The target is dehydrogenase/reductase SDR family member 4-like protein, from Eumetazoa.

Target sequence: MDPLTKTEESVFDKIFEINVKSAFLMTKLLVPLMERRKGDKSIVYISSIAGYQIMPAIATYSVSKTALLGLTKAVALNCMIRVNCVCPGIIKTKFSQVLWQNDSFQDGFGSMALIDRVGESNEISSLVTFLVSEEASYITGESFVAAGGIYSRL

Starting minibinder sequence: MSALYILKRNGGLYAVVADPNSVPERPANGEDGMTAVPLAWSDEATGDEEARERFLARAREALEEYIDDPELVDEVVRILREVLERL

Here is the predicted structure of the unmutated complex.
């Protein structure tokens, strides 16, 4: 993990390709397909609390996740499909177990949460499930933080 | 893009777009009226035609297992191919 001013251009380009360009391309191609089908339709991007709270040690990643907040609004303005964004905090997963058990990571990031624990995967998937349902019919162009109270914005 | 979920639920069609470091565990397929098909690819699939075609074959199999709509499967695979070719 590098501060932004020491990030190699190739690393920057790759992070933006993975997090931003791929989301754009996927959306560009999926929206026409989805608009032609009957029934409820929505797209959800998974961003991060890092999109609001820039983390110096993962600055390029943080910036790419902020870009997804803007993409969410841009797509919602330009199509008939509901488009929303979820911004998780630190989530306990099988593949992230080493990360959230790390004392340095817990001291720096986890101490900012009002709910004094990491989140569970089902606590994020429950929000996604609501957003990809007809019950969210009046919700589009919004970004939702699920990060145990880690400060994001008003 | 490292992961795309295609979900069919109560007649609706949905997509979740994520990267590998922020992918939550997918919703369970089945009784809650939600069918999720996780389509994740490696970085190799973006730069190597052979790796891309292997990923697309696996993606088709995964989609066919859960989505009983051949036209939708064809369209999603075509979209994945086009995205991977442009990354």
């Amino acid at each position: 993990m590098d501060p932004l001013t020491k990030t190699e251009e190739s690393v920057f380009d790759k992070i933006f390709e993975i997090n931003v360009k791929s989301a754009f391309l996927m959306t560009k191609l999926l929206v026409p397909l989805m608009e032609r089908r009957k029934g409820d339709k929505s797209i959800v991007y998974i961003s991060s609390i890092a999109g609001y709270q820039i983390m110096p040690a993962i600055a390029t990643y943080s910036v790419s996740k902020t870009a997804l907040l803007g993409l969410t609004k841009a797509v919602a303005l330009n199509c008939m499909i509901r488009v929303n964004c979820v911004c998780p905090g630190i989530i306990k997963t099988k593949f992230s177990q080493v990360l959230w058990q790390n004392d340095s990571f817990q001291d720096g990031f986890g101490s900012m949460a009002l709910i004094d624990r990491v989140g569970e995967s089902n606590e994020i998937s429950s929000l996604v499930t609501f957003l990809v349902s007809e019950e969210a019919s009046y919700i589009t162009g919004e970004s939702f933080v699920a990060a145990g109270g880690i400060y994001s914005r008003l | 893009m490292s992961a795309l979920y295609i979900l069919k639920r109560n007649g609706g069609l949905y997509a979740v777009v994520a990267d590998p470091n922020s992918v939550p565990e997918r919703p369970a397929n089945g009784e809650d009226g939600m069918t999720a098909v996780p389509l994740a690819w490696s970085d190799e699939a973006t730069g190597d035609e052979e790796a891309r075609e292997r990923f697309l074959a696996r993606a088709r199999e995964a989609l066919e297992e859960y989505i009983d709509d051949p036209e939708l499967v064809d369209e999603v695979v075509r979209i994945l191919r086009e995205v991977l070719e442009r990354l």

All structures and binding effects described here are computed predictions, not measurements.

## Mutant 1: V17L/V23A

Does V17L/V23A improve or worsen predicted binding to the target?

It improves it, and this mutant becomes the incumbent, the design on which further mutations are made. Binder position 17 lies in strand 2, whose backbone pairs with target V44 and I46. Leucine keeps that pairing and trades contact with target A23 for M26 and I43, plausibly filling the hydrophobic space better. V23A, in a binder loop, removes only a glancing contact with target T93, but the two mutations are not tested separately.

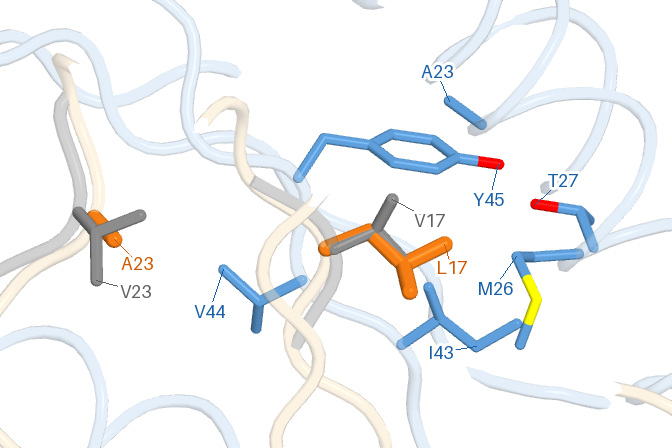
V17L/V23A near target A23, M26, I43 and Y45, with old side chains in gray, new ones in orange and target residues in blue. These views use one predicted model apiece and draw its polar contacts as dashes; the text goes by what most predictions agree on, which may be fewer bonds.

## Mutant 2: L17R

Is L17R a gain-of-affinity mutation?

No, predicted affinity falls sharply, so leucine stays. Arginine preserves the strand pairing and hydrogen bonds to target S22 and the backbone of I18, but gives up leucine's contacts with M26, I43 and Y45. The new bonds probably cannot repay the cost of placing a charge in hydrophobic surroundings.

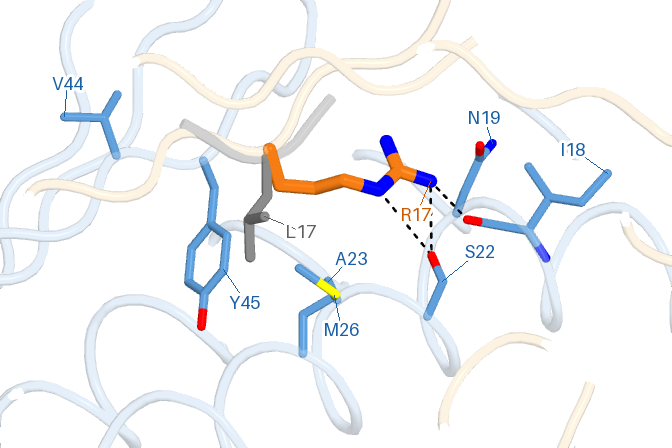
L17R among target I18, S22, M26 and Y45.

## Mutant 3: R9P

How would you characterise the binding outcome of R9P?

Predicted binding is essentially unchanged, and the incumbent stands. In binder strand 1, R9 hydrogen bonds to the backbone of target T129, whereas proline makes no lasting contact. Binder M34 meanwhile settles against target T129 and V132, so the lost bond may be either unimportant or compensated.

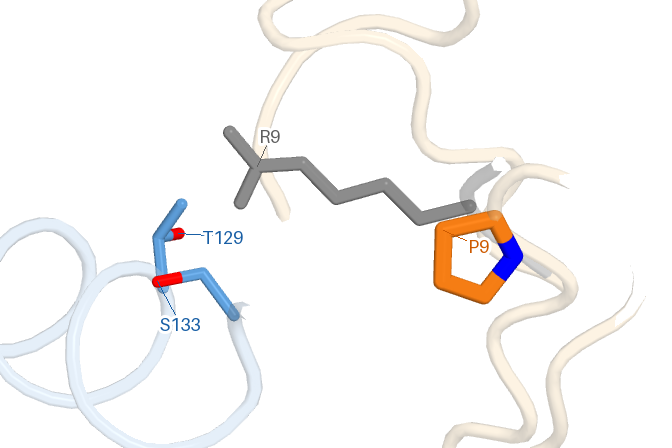
R9P beside target T129 and S133.

## Mutant 4: R26F/G47E

Is predicted binding lower or higher after R26F/G47E?

Higher, and both mutations join the incumbent. Neither original residue holds a steady contact with the target. Now the binder's loop residue F26 rests against target S125 and V128, while E47 in helix 1 forms a salt bridge with target K14. The added nonpolar surface and the charge pair could each contribute.

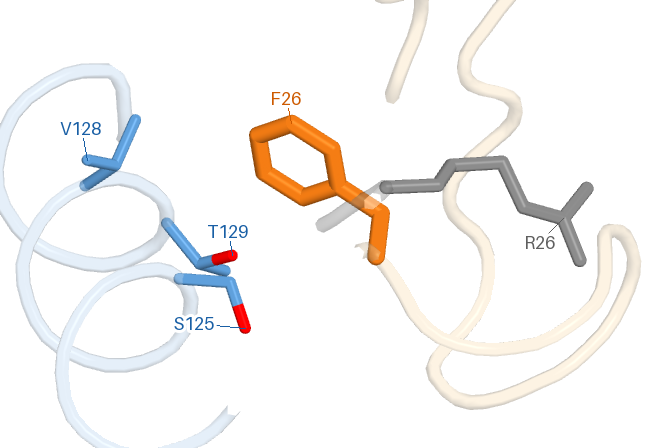
R26F beside target S125, V128 and T129.

## Mutant 5: L13K

Should I prioritize L13K when choosing which binders to make?

No, predicted binding drops steeply, and L13 is retained. This strand 2 leucine shares a backbone hydrogen bond with target D40, while lysine has no stable contact. In some other models the leucine also touches target M34, so a charged side chain may suit the spot poorly and loosen this end of the strand.

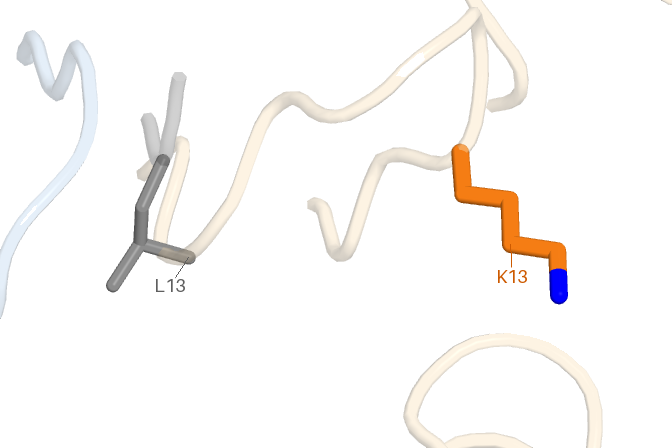
L13K, with the old binder laid onto the new pose and no target residue close enough to be drawn.

## Mutant 6: V16F/D43Y

Can you tell me whether V16F/D43Y improves or worsens binding?

It greatly worsens predicted binding, and neither mutation is kept. In binder strand 2, F16 adds target V44 to valine's contacts with I46 and V128. In helix 1, Y43 lies against target K14, which aspartate only grazes. The added contacts do not explain the loss, though the phenyl ring may crowd the paired strands, or the negative charge near K14 may be missed.

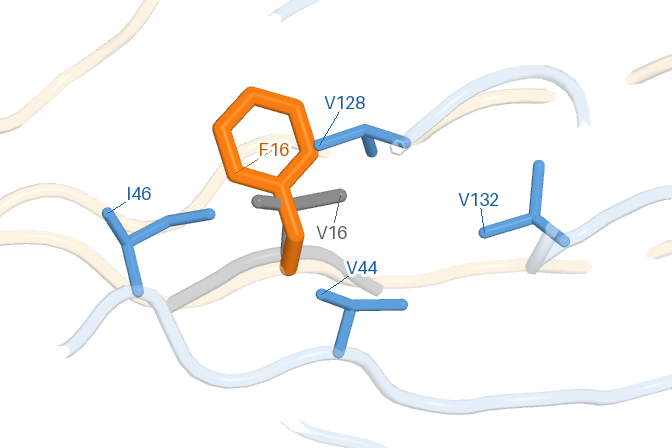
V16F among target V44, I46, V128 and V132.

## Mutant 7: P24L/L80Y

Does P24L/L80Y bring a gain in affinity?

No, it reduces predicted affinity, leaving the incumbent in place. Binder loop residue 24 shifts from target S125 to I46, and Y80 in helix 3 meets target M26 as leucine does. Losing proline's rigidity or fitting a larger, more polar ring beside M26 could be responsible, but the paired change cannot tell us which.

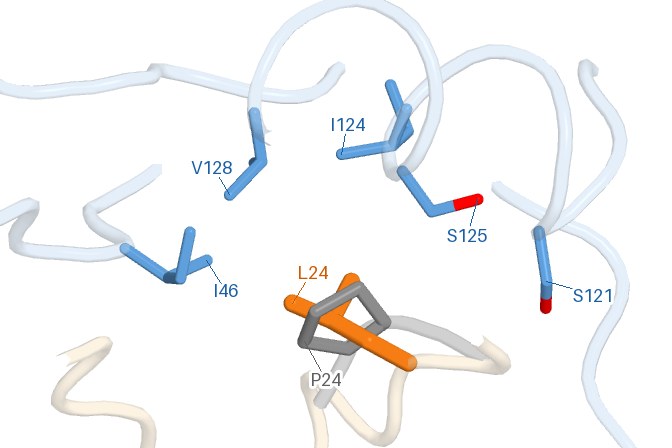
P24L near target I46, I124 and S125.

## Mutant 8: A15T

What is the binding outcome of A15T?

Predicted binding is impaired, so alanine stays. Binder residue 15 sits in the middle of strand 2, its backbone bonded to target S42 and V44. Threonine keeps those bonds and reaches target L30. Its branched, polar side chain may fit poorly in a tight, hydrophobic space.

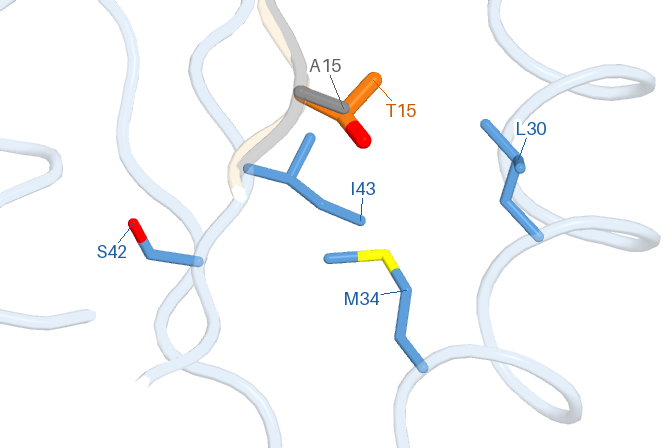
A15T beside target L30, M34, S42 and I43.

## Mutant 9: G12E/A15L

Is binding expected to be lower or higher after G12E/A15L?

Much lower, and both mutations are dropped. In binder strand 2, G12 only brushes target D40, whereas E12 contacts G39. L15 keeps its backbone bonds and presses against target L30, M34 and I43, but binder L13 loses its bond to D40. Together with A15T, this suggests that position 15 has little room even for a hydrophobic residue, although glutamate near the acidic D40 may also hurt.

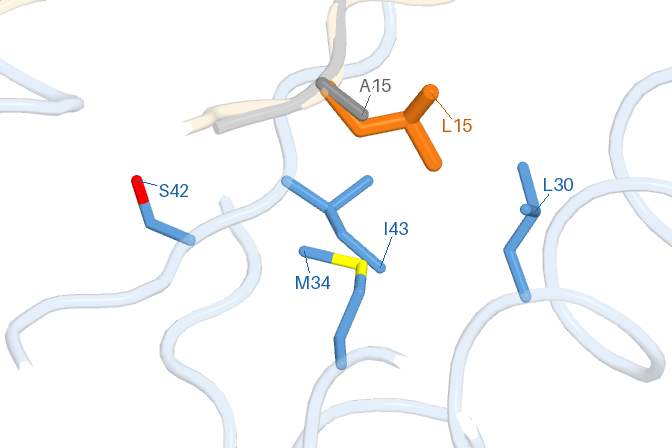
A15L among target L30, M34 and I43.

## Mutant 10: L13H/L17V

Does L13H/L17V deserve priority among binders to make?

No, computed binding falls a long way, and the incumbent keeps both leucines. The backbone bonds at both strand 2 positions survive, including that from binder H13 to target D40. The shorter V17 still touches target A23 and Y45 but no longer reaches M26. This fits a preference for the longer side chain, though L13K suggests that a polar residue at 13 could share the blame.

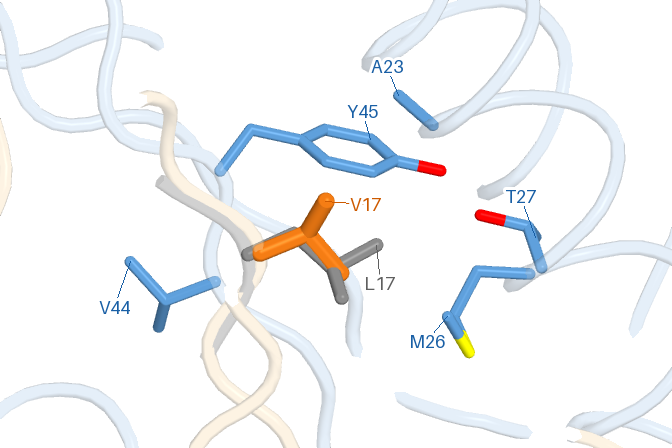
L17V near target A23, M26 and Y45.

## Mutant 11: G12H/L17R

Does G12H/L17R make predicted binding better or worse?

Far worse, so the incumbent is unchanged. Where glycine hardly meets the target, binder H12 contacts G39 and hydrogen bonds to E134 and the backbone of D40. Binder R17 again bonds to target I18 and S22 while losing M26. Since L17R alone is very damaging, it is the likely cause, and the histidine's new bonds do not rescue it.

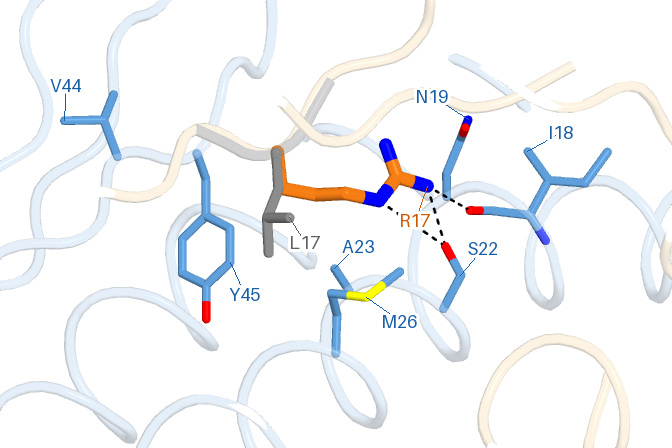
L17R among target I18, S22, A23, M26 and Y45.

## Mutant 12: V83W

Is V83W a gain-of-affinity mutation?

No, modelled affinity decreases, and valine remains. On binder helix 3, V83 nestles against target L25 and M26. Tryptophan keeps both and adds target S22, hydrogen bonding to its backbone. However, binder W41 loses target M26 and binder E47 loses its salt bridge to K14, suggesting that the large ring disturbs the surrounding fit.

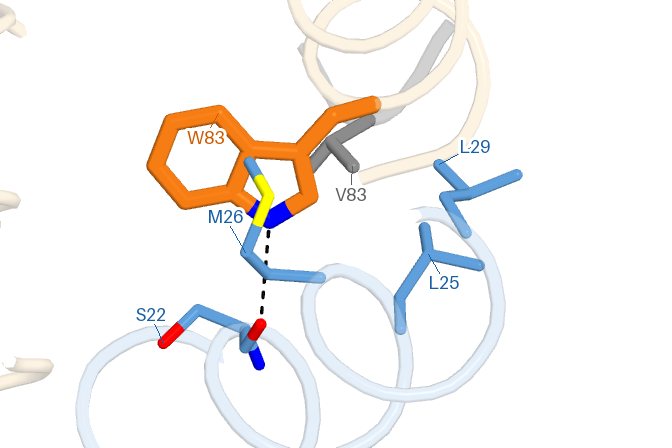
V83W beside target S22, L25, M26 and L29.

## Mutant 13: L17I/I79V

How would you describe the effect of L17I/I79V on binding?

Predicted binding is about the same, and the mutant is not carried forward. Binder I17 reproduces leucine's backbone bonds and its contacts with target A23, M26 and Y45. On helix 3, V79 keeps target L29 and L30 but lets go of L33. These conservative hydrophobic swaps appear tolerable, at least together.

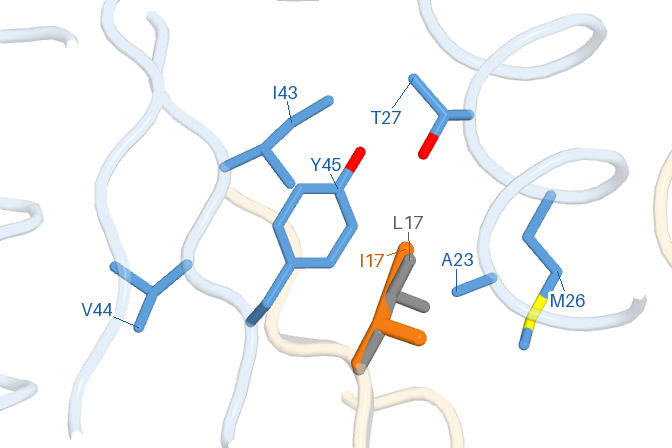
L17I among target A23, M26, I43 and Y45.

## Mutant 14: F26K

Is predicted binding lower or higher after F26K?

Lower, so phenylalanine stays. Its ring covers target S125 and V128, whereas lysine, like the original arginine, finds no steady partner from this binder loop. Because binder E47 is still present, this mutant supports a contribution from F26 itself, probably through nonpolar packing.

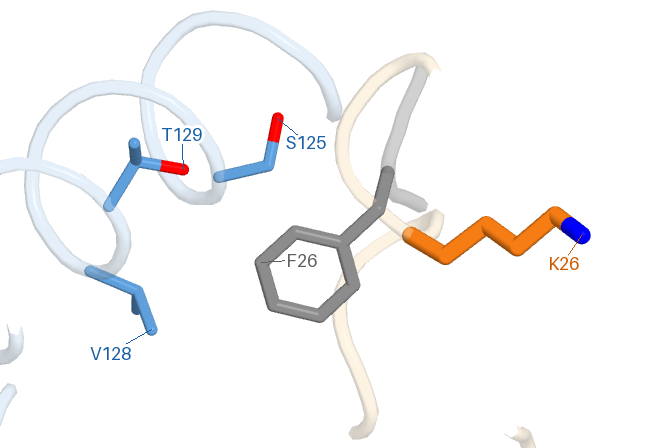
F26K beside target S125, V128 and T129.

## Mutant 15: S2N

Should I prioritize S2N when choosing which binders to make?

Yes, predicted binding rises, and this mutant becomes the incumbent. In binder strand 1, serine and asparagine alike only skim target I18, so their own contacts do not explain the gain. The neighbouring binder M1 gains a backbone hydrogen bond to target N19 and a contact with L68. The benefit may therefore come indirectly, from a better seated N terminus.

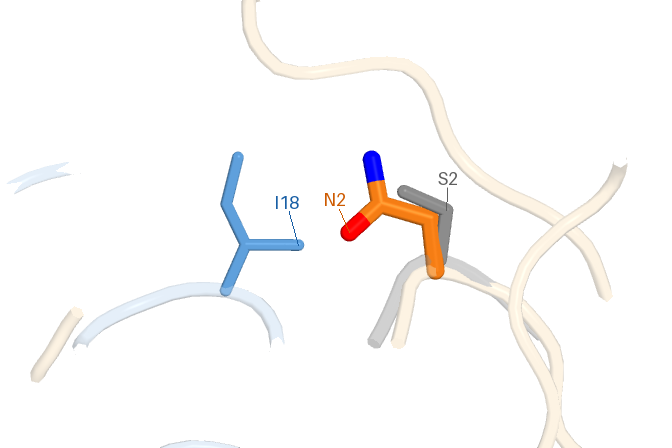
S2N beside target I18.

## Mutant 16: V16I/D43Y

Can you tell me whether V16I/D43Y improves or worsens binding?

It worsens predicted binding, and the incumbent holds. Binder I16 keeps target I46 and adds V128, while residue 43 touches target K14 as either aspartate or tyrosine. The contacts offer no clear cause. Both mutants containing D43Y also enlarge residue 16, so the loss of charge near K14 cannot be separated from possible crowding in strand 2.

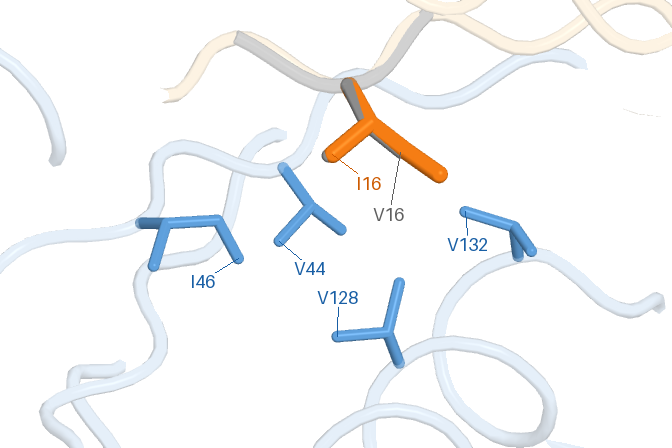
V16I among target V44, I46, V128 and V132.

## The resulting design

Which design comes out best overall?

Mutant 15 does, carrying S2N/V17L/V23A/R26F/G47E, and it is predicted to bind far better than the starting design, with a confidently modelled interface.

Final sequence: MNALYILKRNGGLYAVLADPNSAPEFPANGEDGMTAVPLAWSDEATEDEEARERFLARAREALEEYIDDPELVDEVVRILREVLERL

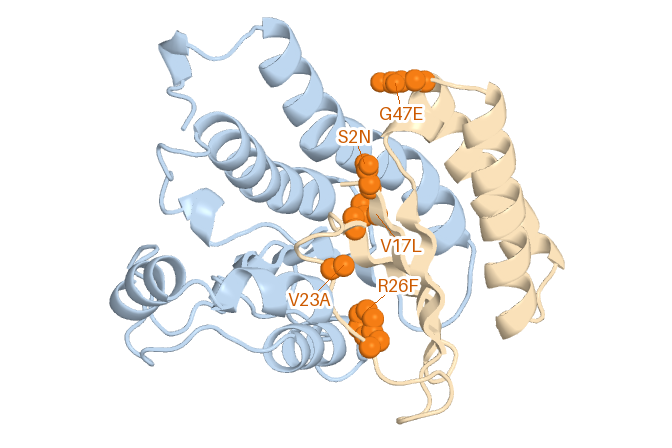
The whole final complex, with the target in pale blue, the binder in pale orange and side chains that differ from the start as orange spheres.

What does this target want from a binder?

The predictions favor a binder strand, residues 13 to 17, whose backbone pairs with target D40, S42, V44 and I46. Along it they favor leucine at 13, a small alanine at 15, and leucine or perhaps isoleucine at 17 to reach target M26. Valine is the safest choice at 16. Binder helix 3 lays L72, I79, L80 and V83 over the hydrophobic stretch of target L25, M26, L29, L30 and L33, where moderately sized aliphatic side chains appear to suffice.

Around this core, the models favor binder F26 against target S125 and V128, and asparagine at binder position 2. The acidic binder residues D19, E47, D69 and E75 pair with target K65, K14, R37 and R36 respectively, although none is tested alone.

The predictions argue against positive charge at binder positions 13, 17 and 26, larger residues at 15, and tryptophan at 83. Enlarging residue 16 alongside D43Y also fares poorly, as does P24L/L80Y. Several of these mutations add contacts yet lower predicted binding, so a side chain's size and polarity are a better guide than how much of the target it touches.